Fitting a nanobody to a DUF5615 family PIN-like protein

How can a binder cover a largely nonpolar patch that also holds charged side chains? This site on a DUF5615 family PIN-like protein from a Flavobacteriales bacterium sets an arginine and a glutamate among methionine, tryptophan, alanine, leucine and proline. Burying nonpolar surface is generally favorable, but a charge that loses its water needs other partners.

The target sequence is: MSFLIDHNLSPRLVDHLGDRYPGTVHTRDLGFERSPDMEVWRHAAAQGHHILTKDTDFEQLSMLHGAPPKVVWLRVGNASTQAVITLLDRHQQEIADLLEDEERSLLALSY

The starting binder, a 118-residue nanobody, is: QVQLVESGGGLVQAGGSLRLSCAASRSVSSIYAMGWYRQAPGKQRELVADIFGNGITYYADSVKGRFTIARDNAKNTAYLQMNSLKPEDTAVYYCNALINDGGIQQLWGQGTQVTVSS

Computed backbone of the complex, before any changes:
């Protein structure tokens, strides 16, 4: 299981998440940085990625369509990359629970 | 081994219409999405239209209002009605399906040429 990290989060998250979630990529790595959200969504589903984002558009897609893909939605404003890392590490079990639950599609995280 | 069977392409003058069909070769547990991508020579493949298992549709901005996607769940078939065709719609159109058949699988059709002459 791997993540696709949305364009409004730092590509440096690939290094942090890649150890736990091998195959994690950023939209920049795929050339999707300016792609419409639906194309990113469809790609994530097809490749078995789950989406990590701050964007309400992916939360809305998840609410309308469900998994796949699953969405981890960060409800954090202009948080630093380190703050995002700390938040993800703090919620590792909640993320794992989402990924194992066939009936859940969305996890919202905040401080 | 589910396969996608495509039909309906061809040559048409600008302003004309075509209807593409895409059928799964057998029933599957679920179809999360069916849709069409297109690829013009020298360009990247782009998502044109999609219909999800819950009936919600997506259209690329370039085709909104001209193309309509629909699905017949009893036949595991999607249809793309393409109206008001323009020369820039000329491409190979590939059906794509995201299904559950012992796991999530992506399927591609062989492609259907659509050529719109001015």
């Amino acid at each position: 299981m791997s993540f696709l990290i949305d364009h409004n989060l730092s590509p440096r998250l690939v290094d942090h998440l890649g150890d736990r979630y091998p195959g994690t990529v950023h939209t920049r790595d795929l050339g999707f940085e300016r792609s419409p959200d639906m194309e990113v969504w469809r790609h994530a589903a097809a490749q078995g990625h789950h989406i990590l984002t701050k964007d309400t558009d992916f939360e809305q897609l998840s609410m309308l369509h469900g998994a796949p893909p699953k969405v981890v939605w960060l409800r954090v404003g202009n948080a630093s990359t380190q703050a995002v890392i700390t938040l993800l590490d703090r919620h590792q079990q909640e993320i794992a629970d989402l990924l194992e639950d066939e009936e859940r599609s969305l996890l919202a995280l905040s401080y | 081994q589910v396969q996608l069977v495509e039909s309906g392409g061809g040559l048409v003058q600008a302003g004309g219409s075509l209807r593409l069909s895409c059928a799964a070769s057998r029933s599957v547990s679920s179809i999360y999405a069916m849709g069409w991508y297109r690829q013009a020579p020298g360009k990247q493949r782009e998502l044109v239209a999609d219909i999800f298992g819950n009936g919600i549709t997506y259209y690329a901005d370039s085709v909104k209002g001209r193309f309509t996607i629909a699905r017949d769940n009893a036949k595991n078939t999607a249809y793309l009605q393409m109206n008001s065709l323009k020369p820039e719609d000329t491409a190979v159109y590939y059906c794509n399906a995201l299904i559950n058949d012992g796991g999530i699988q992506q399927l591609w059709g062989q492609g259907t040429q659509v050529t719109v002459s001015s």

Every structure and outcome here is computed, and none has been confirmed by experiment. Numbering runs sequentially along each chain rather than by an antibody scheme. Each design is made from, and compared with, the best so far, called the reference.

Is A33S+M34V predicted to enhance affinity, reduce it or leave it alone? It enhances predicted affinity greatly, and both mutations enter the reference. In the binder's CDR1 loop, Ala33 only grazes target Arg42, whereas Ser33 hydrogen-bonds to it. Val34, like the methionine before it, hardly meets that arginine. Elsewhere, binder Tyr37 gains a hydrogen bond to target Arg42, and binder Tyr32 settles against target Ala45. More polar partners for the arginine plausibly explain the gain, although neither mutation is tested alone.

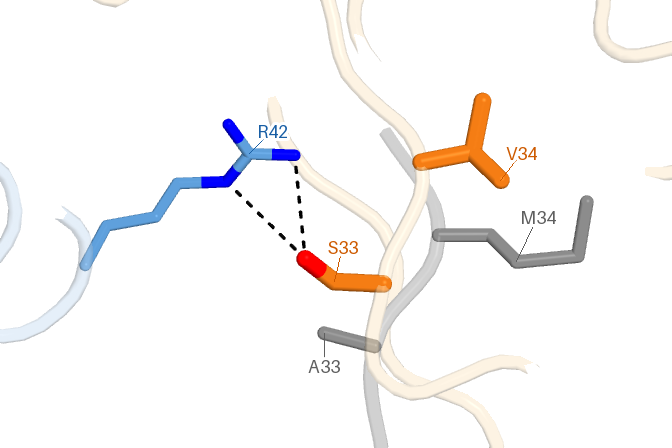
A33S+M34V beside target Arg42, with old side chains in gray, new ones in orange and the target in blue. Each close-up shows one of several predicted models, with close polar atoms joined by dashes; some don't hold up in repeat predictions, and the text doesn't count them.

Does F52T+I104Y disrupt association with the target? Yes, modelled association is severely disrupted, and no reliable binding arrangement emerges. In the reference, Phe52 of CDR2 lies against target Met38 and His65, while Ile104 of CDR3 covers target Ala45, Ala46 and Pro68. Threonine may leave a gap, or tyrosine may crowd its neighbors. The reference stands.

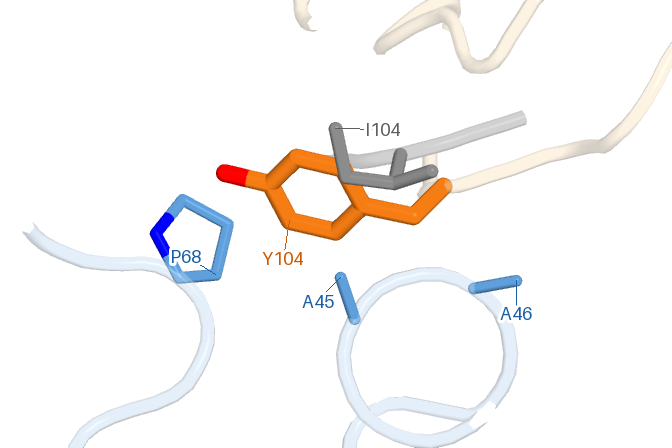
I104Y with target Ala45, Ala46 and Pro68.

Does Y32V+F52L give better affinity than the reference has? No, predicted affinity is far poorer, and the binder's placement becomes uncertain. Tyr32 of CDR1 normally rests on target Ala45 and Pro68 and hydrogen-bonds to target Trp41 and the Pro68 backbone. A valine side chain cannot make those bonds, and leucine lacks the flat ring that binder Phe52 offers target Met38 and His65. Either loss could be responsible.

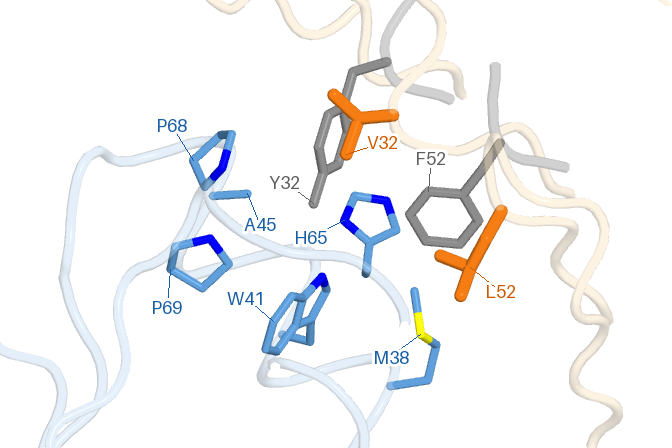
Y32V+F52L among target Met38, Trp41, Ala45, His65 and Pro68.

True or false: N54P+Y58A changes binding very little? False; predicted binding deteriorates sharply, leaving no dependable complex. Both positions lie in CDR2, where Asn54 only brushes target Leu64 and His65 and Tyr58 leans on target Met38. Alanine removes that ring, while proline restricts the backbone and could reshape the loop. The two effects cannot be separated here.

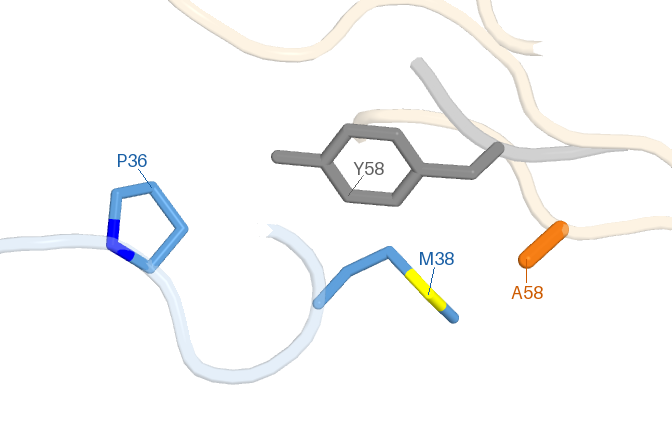
Y58A near target Pro36 and Met38.

In which direction, if any, does D50N+F52Y move binding? Steeply downward in the prediction, with no trustworthy docking. Asp50 of CDR2 forms a salt bridge with target Arg42, and asparagine keeps its shape but loses the charge. Tyrosine adds a hydroxyl to the binder ring that meets target Met38 and His65. Both mutations look conservative, so this region seems demanding about charge, fit or both.

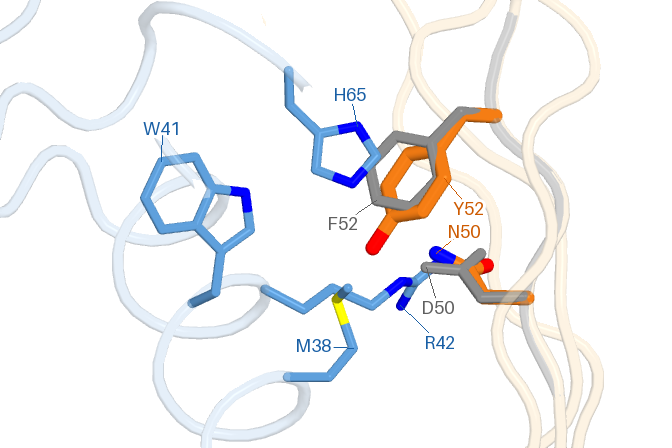
D50N+F52Y laid onto the reference pose, with target Met38, Trp41, Arg42 and His65.

Is S33G+Y58H affinity-enhancing, affinity-reducing or neutral? It is predicted to be strongly affinity-reducing, and its contacts cannot be assigned. Glycine removes the hydroxyl through which binder Ser33 bonds to target Arg42. Histidine replaces binder Tyr58, a partner of target Met38, with a smaller, more polar ring. Each is a plausible cost.

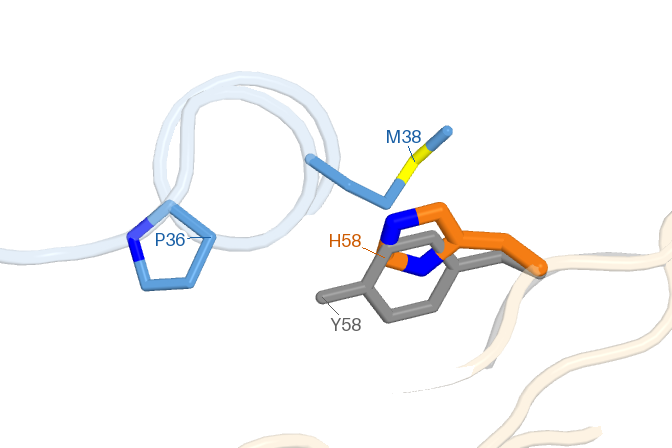
Y58H superimposed on the reference pose, near target Pro36 and Met38.

Does Y58L alone disrupt association? Yes, computed association suffers badly, and the binder has no well-defined position. This single mutation shows that binder Tyr58 matters in its own right. Leucine is also hydrophobic, so the contact with target Met38 probably needs the reach or flat face of a large aromatic ring, a common partner for methionine.

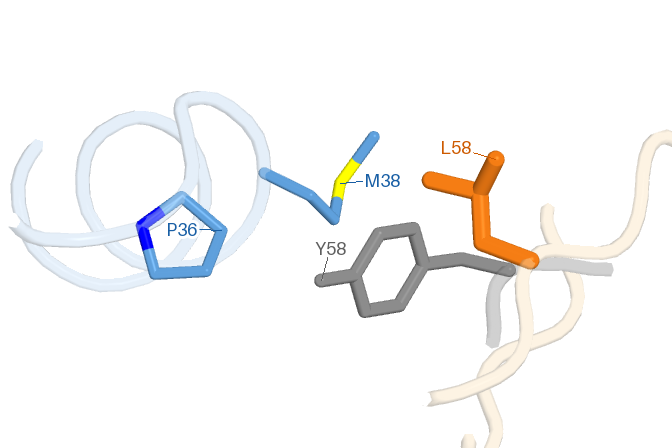
Y58L beside target Pro36 and Met38.

Does V28I+Q106E improve on the reference's affinity? No, expected affinity is much poorer, with no convincing bound structure. Val28 of CDR1 has no stable contact with the target, and Gln106 of CDR3 only skims target Ala46 and Gln47. A new negative charge at the rim could be unfavorable, but such sparse contacts do not explain so large a loss.

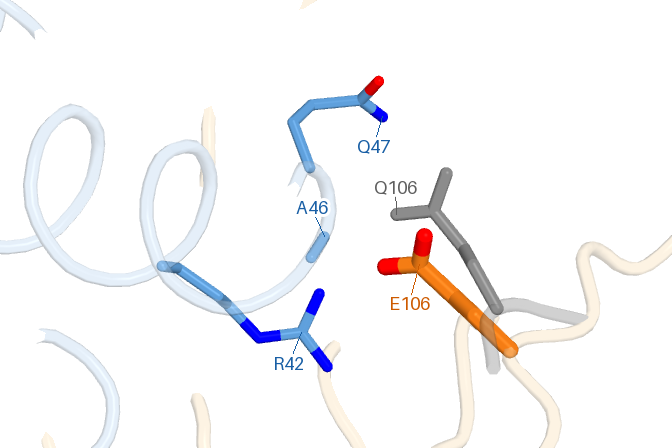
Q106E laid onto the reference pose, with target Arg42, Ala46 and Gln47.

True or false: Y58H by itself leaves binding nearly unchanged? False; modelled binding deteriorates greatly, and the complex is again uncertain. Binder Ser33 is intact this time, so replacing binder Tyr58 is enough to cause a large loss. Histidine is aromatic, but may be too small or too polar to cover target Met38.

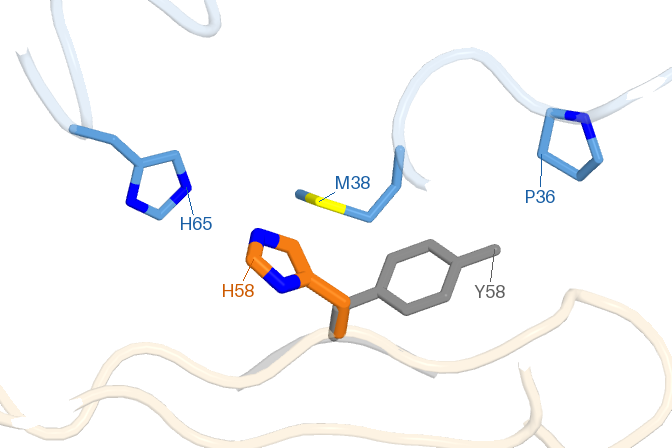
Y58H superimposed on the reference pose, with target Pro36, Met38 and His65.

Which way, if at all, does binding shift with Y32T+Y58F? Predicted binding shifts far downward, without a reliable orientation. Threonine is probably too short to reproduce the hydrogen bonds and packing of binder Tyr32 around target Trp41, Ala45 and Pro68. Phenylalanine keeps the ring that faces target Met38 and loses only the hydroxyl. The first is the larger chemical change, but the pair cannot apportion blame.

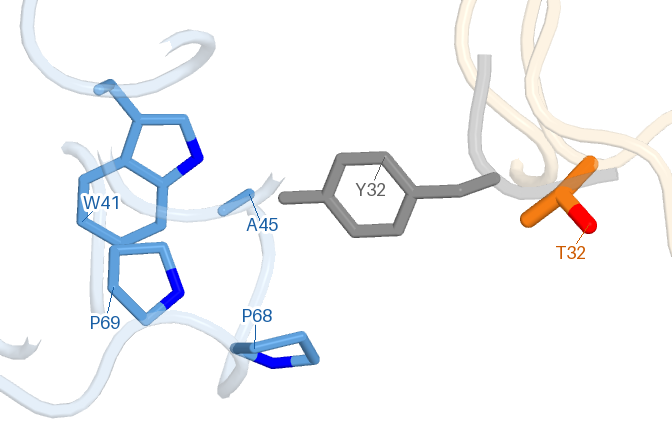
Y32T laid onto the reference pose, with target Trp41, Ala45, Pro68 and Pro69.

Does V28I+S30N count as enhancing, reducing or neutral for affinity? It counts as enhancing in the prediction, and this design becomes the reference. Neither CDR1 position touches the target steadily, before or after. New contacts appear in the binder's framework, where Gln44 hydrogen-bonds to the backbone of target Gly31 and Leu47 meets target Met38. A small shift in how the binder sits is possible, but no direct contact explains the gain. Isoleucine at position 28 is evidently acceptable in this pairing.

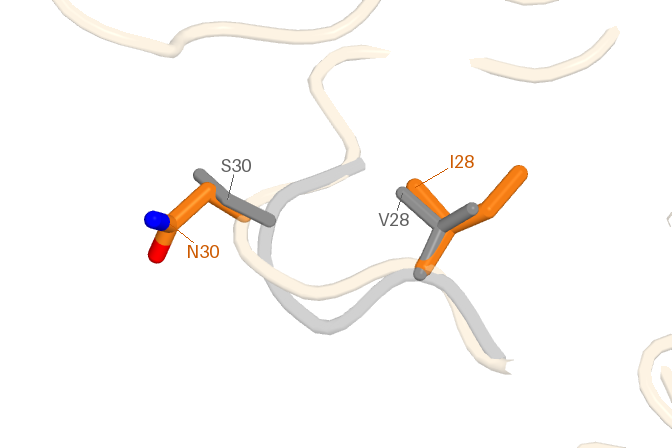
V28I+S30N, with no target residue close enough to draw.

Does N100V disrupt association? No, predicted association is essentially unaffected, and the reference stays. Asn100 of CDR3 makes only glancing contact with target Pro68, and valine makes no lasting contact at all. There seems to be little to lose, and the short nonpolar side chain adds nothing.

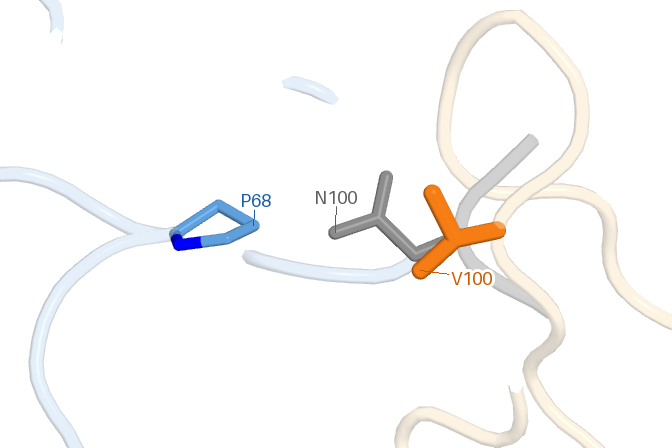
N100V near target Pro68.

Does Y32V+N96E offer better affinity than the reference? No, computed affinity is far poorer, and the binder cannot be placed with confidence. Valine again removes the ring and hydroxyl that engage target Trp41, Ala45 and Pro68. Asn96 of CDR3 holds target Arg42 through hydrogen bonds, one involving backbone. Glutamate could attract the arginine but may be too long for that geometry; any benefit from its charge fails to rescue the pair.

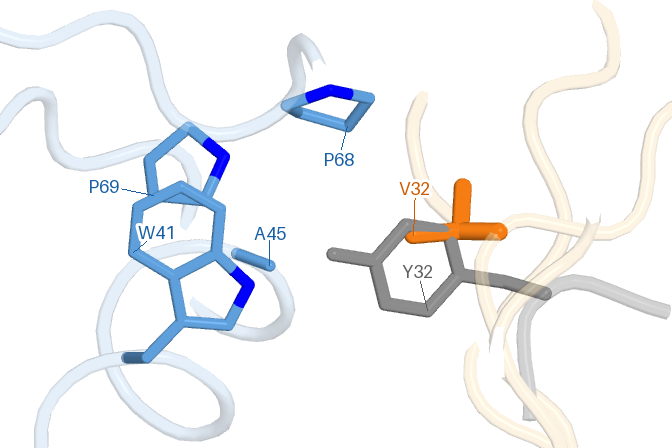
Y32V with target Trp41, Ala45, Pro68 and Pro69.

True or false: V34N+Y58F makes little difference to binding? False; predicted binding deteriorates, though a defined complex remains. Binder Phe58 still covers target Met38 and also reaches target Pro36, so the packing survives without the hydroxyl. Binder Asn34, like valine, scarcely touches target Arg42. The contacts do not explain the decline. Position 34 usually points into a nanobody's core, where a polar group could be costly, but the missing hydroxyl may also contribute.

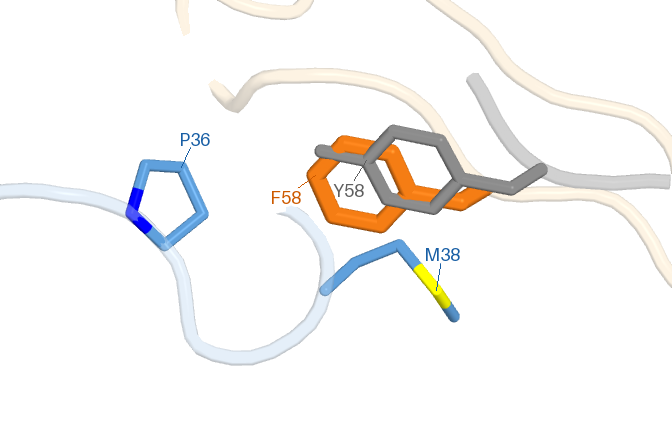
Y58F beside target Pro36 and Met38.

In which direction, if any, does N100Y take binding? Upward: predicted binding improves, and the mutation joins the reference. Where binder Asn100 only grazes target Pro68, tyrosine packs against it. Aromatic faces pair well with proline rings, and since valine brings no gain here, reach and ring shape probably matter more than nonpolar character alone.

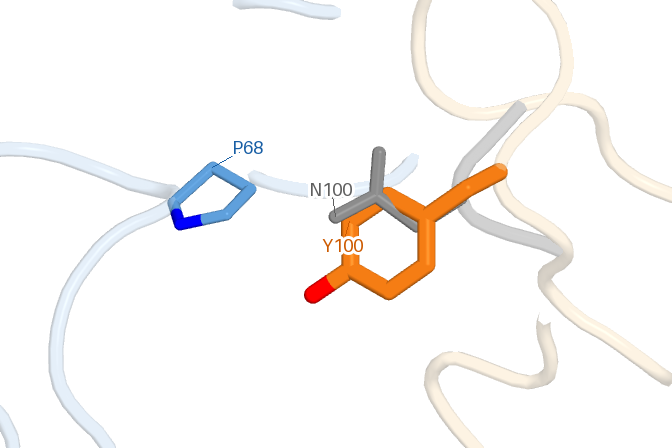
N100Y near target Pro68.

Is Q106I affinity-enhancing, affinity-reducing or neutral? It is modelled as affinity-reducing and is not kept. Binder Gln106 lightly touches target Ala46 and Gln47, whereas isoleucine presses against Ala46. Closer packing therefore does not guarantee improvement. This edge position may suit a flexible, neutral polar side chain that stays hydrated.

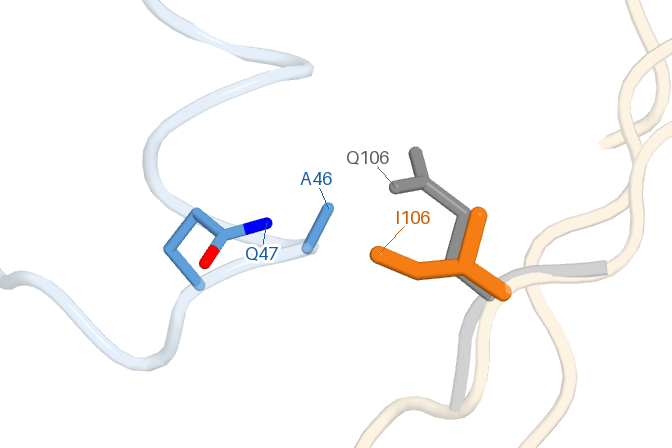
Q106I with target Ala46 and Gln47.

Does Q106E on its own disrupt association? Yes, predicted association weakens. Glutamate keeps the same faint contacts with target Ala46 and Gln47, so the likely cost is its charge, which finds no salt bridge. The loss is milder than with V28I+Q106E, though the reference has changed in between.

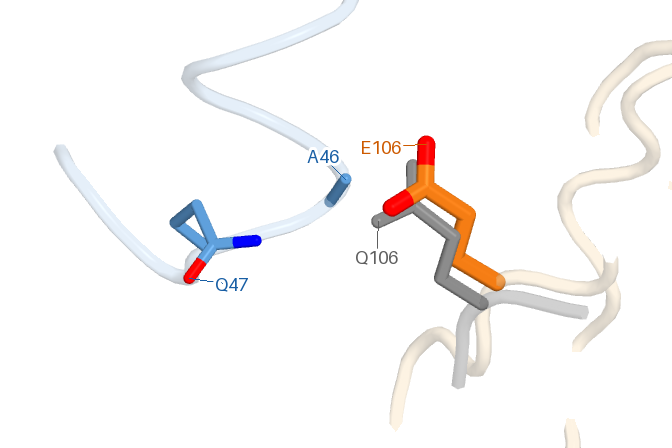
Q106E with target Ala46 and Gln47.

Does F52I+N96D raise affinity above that of the reference? No, expected affinity falls a long way, and no credible complex results. Isoleucine removes the binder ring lying on target Met38 and His65. Aspartate adds a charge where binder Asn96 bonds to target Arg42, which already pairs with binder Asp50. Lost packing or crowded negative charges could each account for the result.

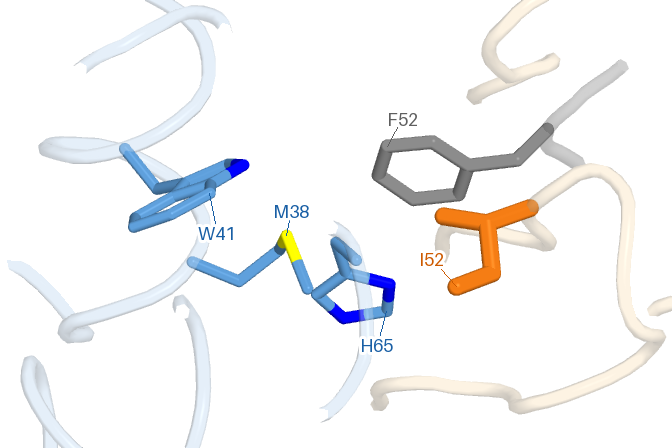
F52I among target Met38, Trp41 and His65.

True or false: D50V+I56F hardly alters binding? False; computed binding deteriorates heavily, and the binding geometry is unresolved. Valine cannot keep the salt bridge from binder Asp50 to target Arg42. Also in CDR2, phenylalanine may be too bulky where Ile56 fits against target Leu64 and His65. Neither effect is isolated, and neither mutation is kept.

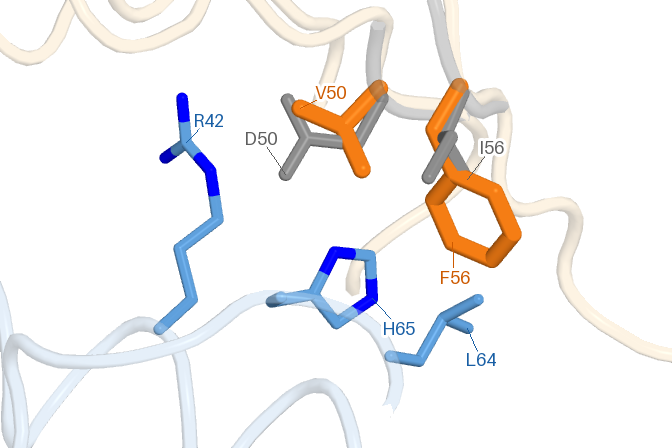
D50V+I56F laid onto the reference pose, with target Arg42, Leu64 and His65.

The best design overall carries V28I+S30N+A33S+M34V+N100Y. Its interface is modelled with confidence, and its predicted binding is far better than that of the starting nanobody.

Its sequence is: QVQLVESGGGLVQAGGSLRLSCAASRSISNIYSVGWYRQAPGKQRELVADIFGNGITYYADSVKGRFTIARDNAKNTAYLQMNSLKPEDTAVYYCNALIYDGGIQQLWGQGTQVTVSS

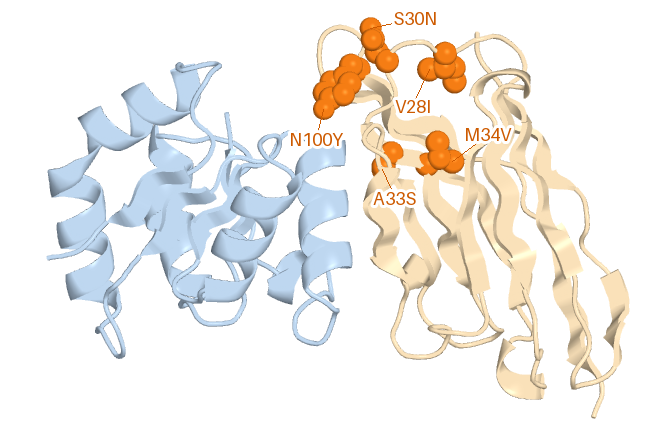
The whole final complex, with the target pale blue, the binder pale orange and side chains that differ from the start as orange spheres.

What does this target want from a binder? The predictions favor surrounding target Arg42 with polar partners: a carboxylate from binder Asp50 and neutral hydrogen-bonding groups from binder Ser33, Tyr37 and Asn96. Around these they favor aromatic rings, with binder Tyr58 on target Met38, binder Phe52 on target Met38 and His65, and binder Tyr32 and Tyr100 on target Pro68. Binder Tyr32 also bonds to target Trp41, and binder Leu47, Ile56, Leu98 and Ile104 complete the nonpolar cover. Single mutations support the choices at binder positions 58, 100 and 106; the others rest on paired mutations or modelled contacts, and Ile28, Asn30 and Val34 have no clear direct role.

The predictions disfavor leucine or histidine at binder position 58, and isoleucine or glutamate in place of Gln106. Every pair that replaces binder Tyr32 or Phe52, or removes one of the arginine's polar partners at positions 33, 50 or 96, also fares much worse. They favor keeping that center intact and adding contact where a ring can reach an available nonpolar surface, as binder Tyr100 does.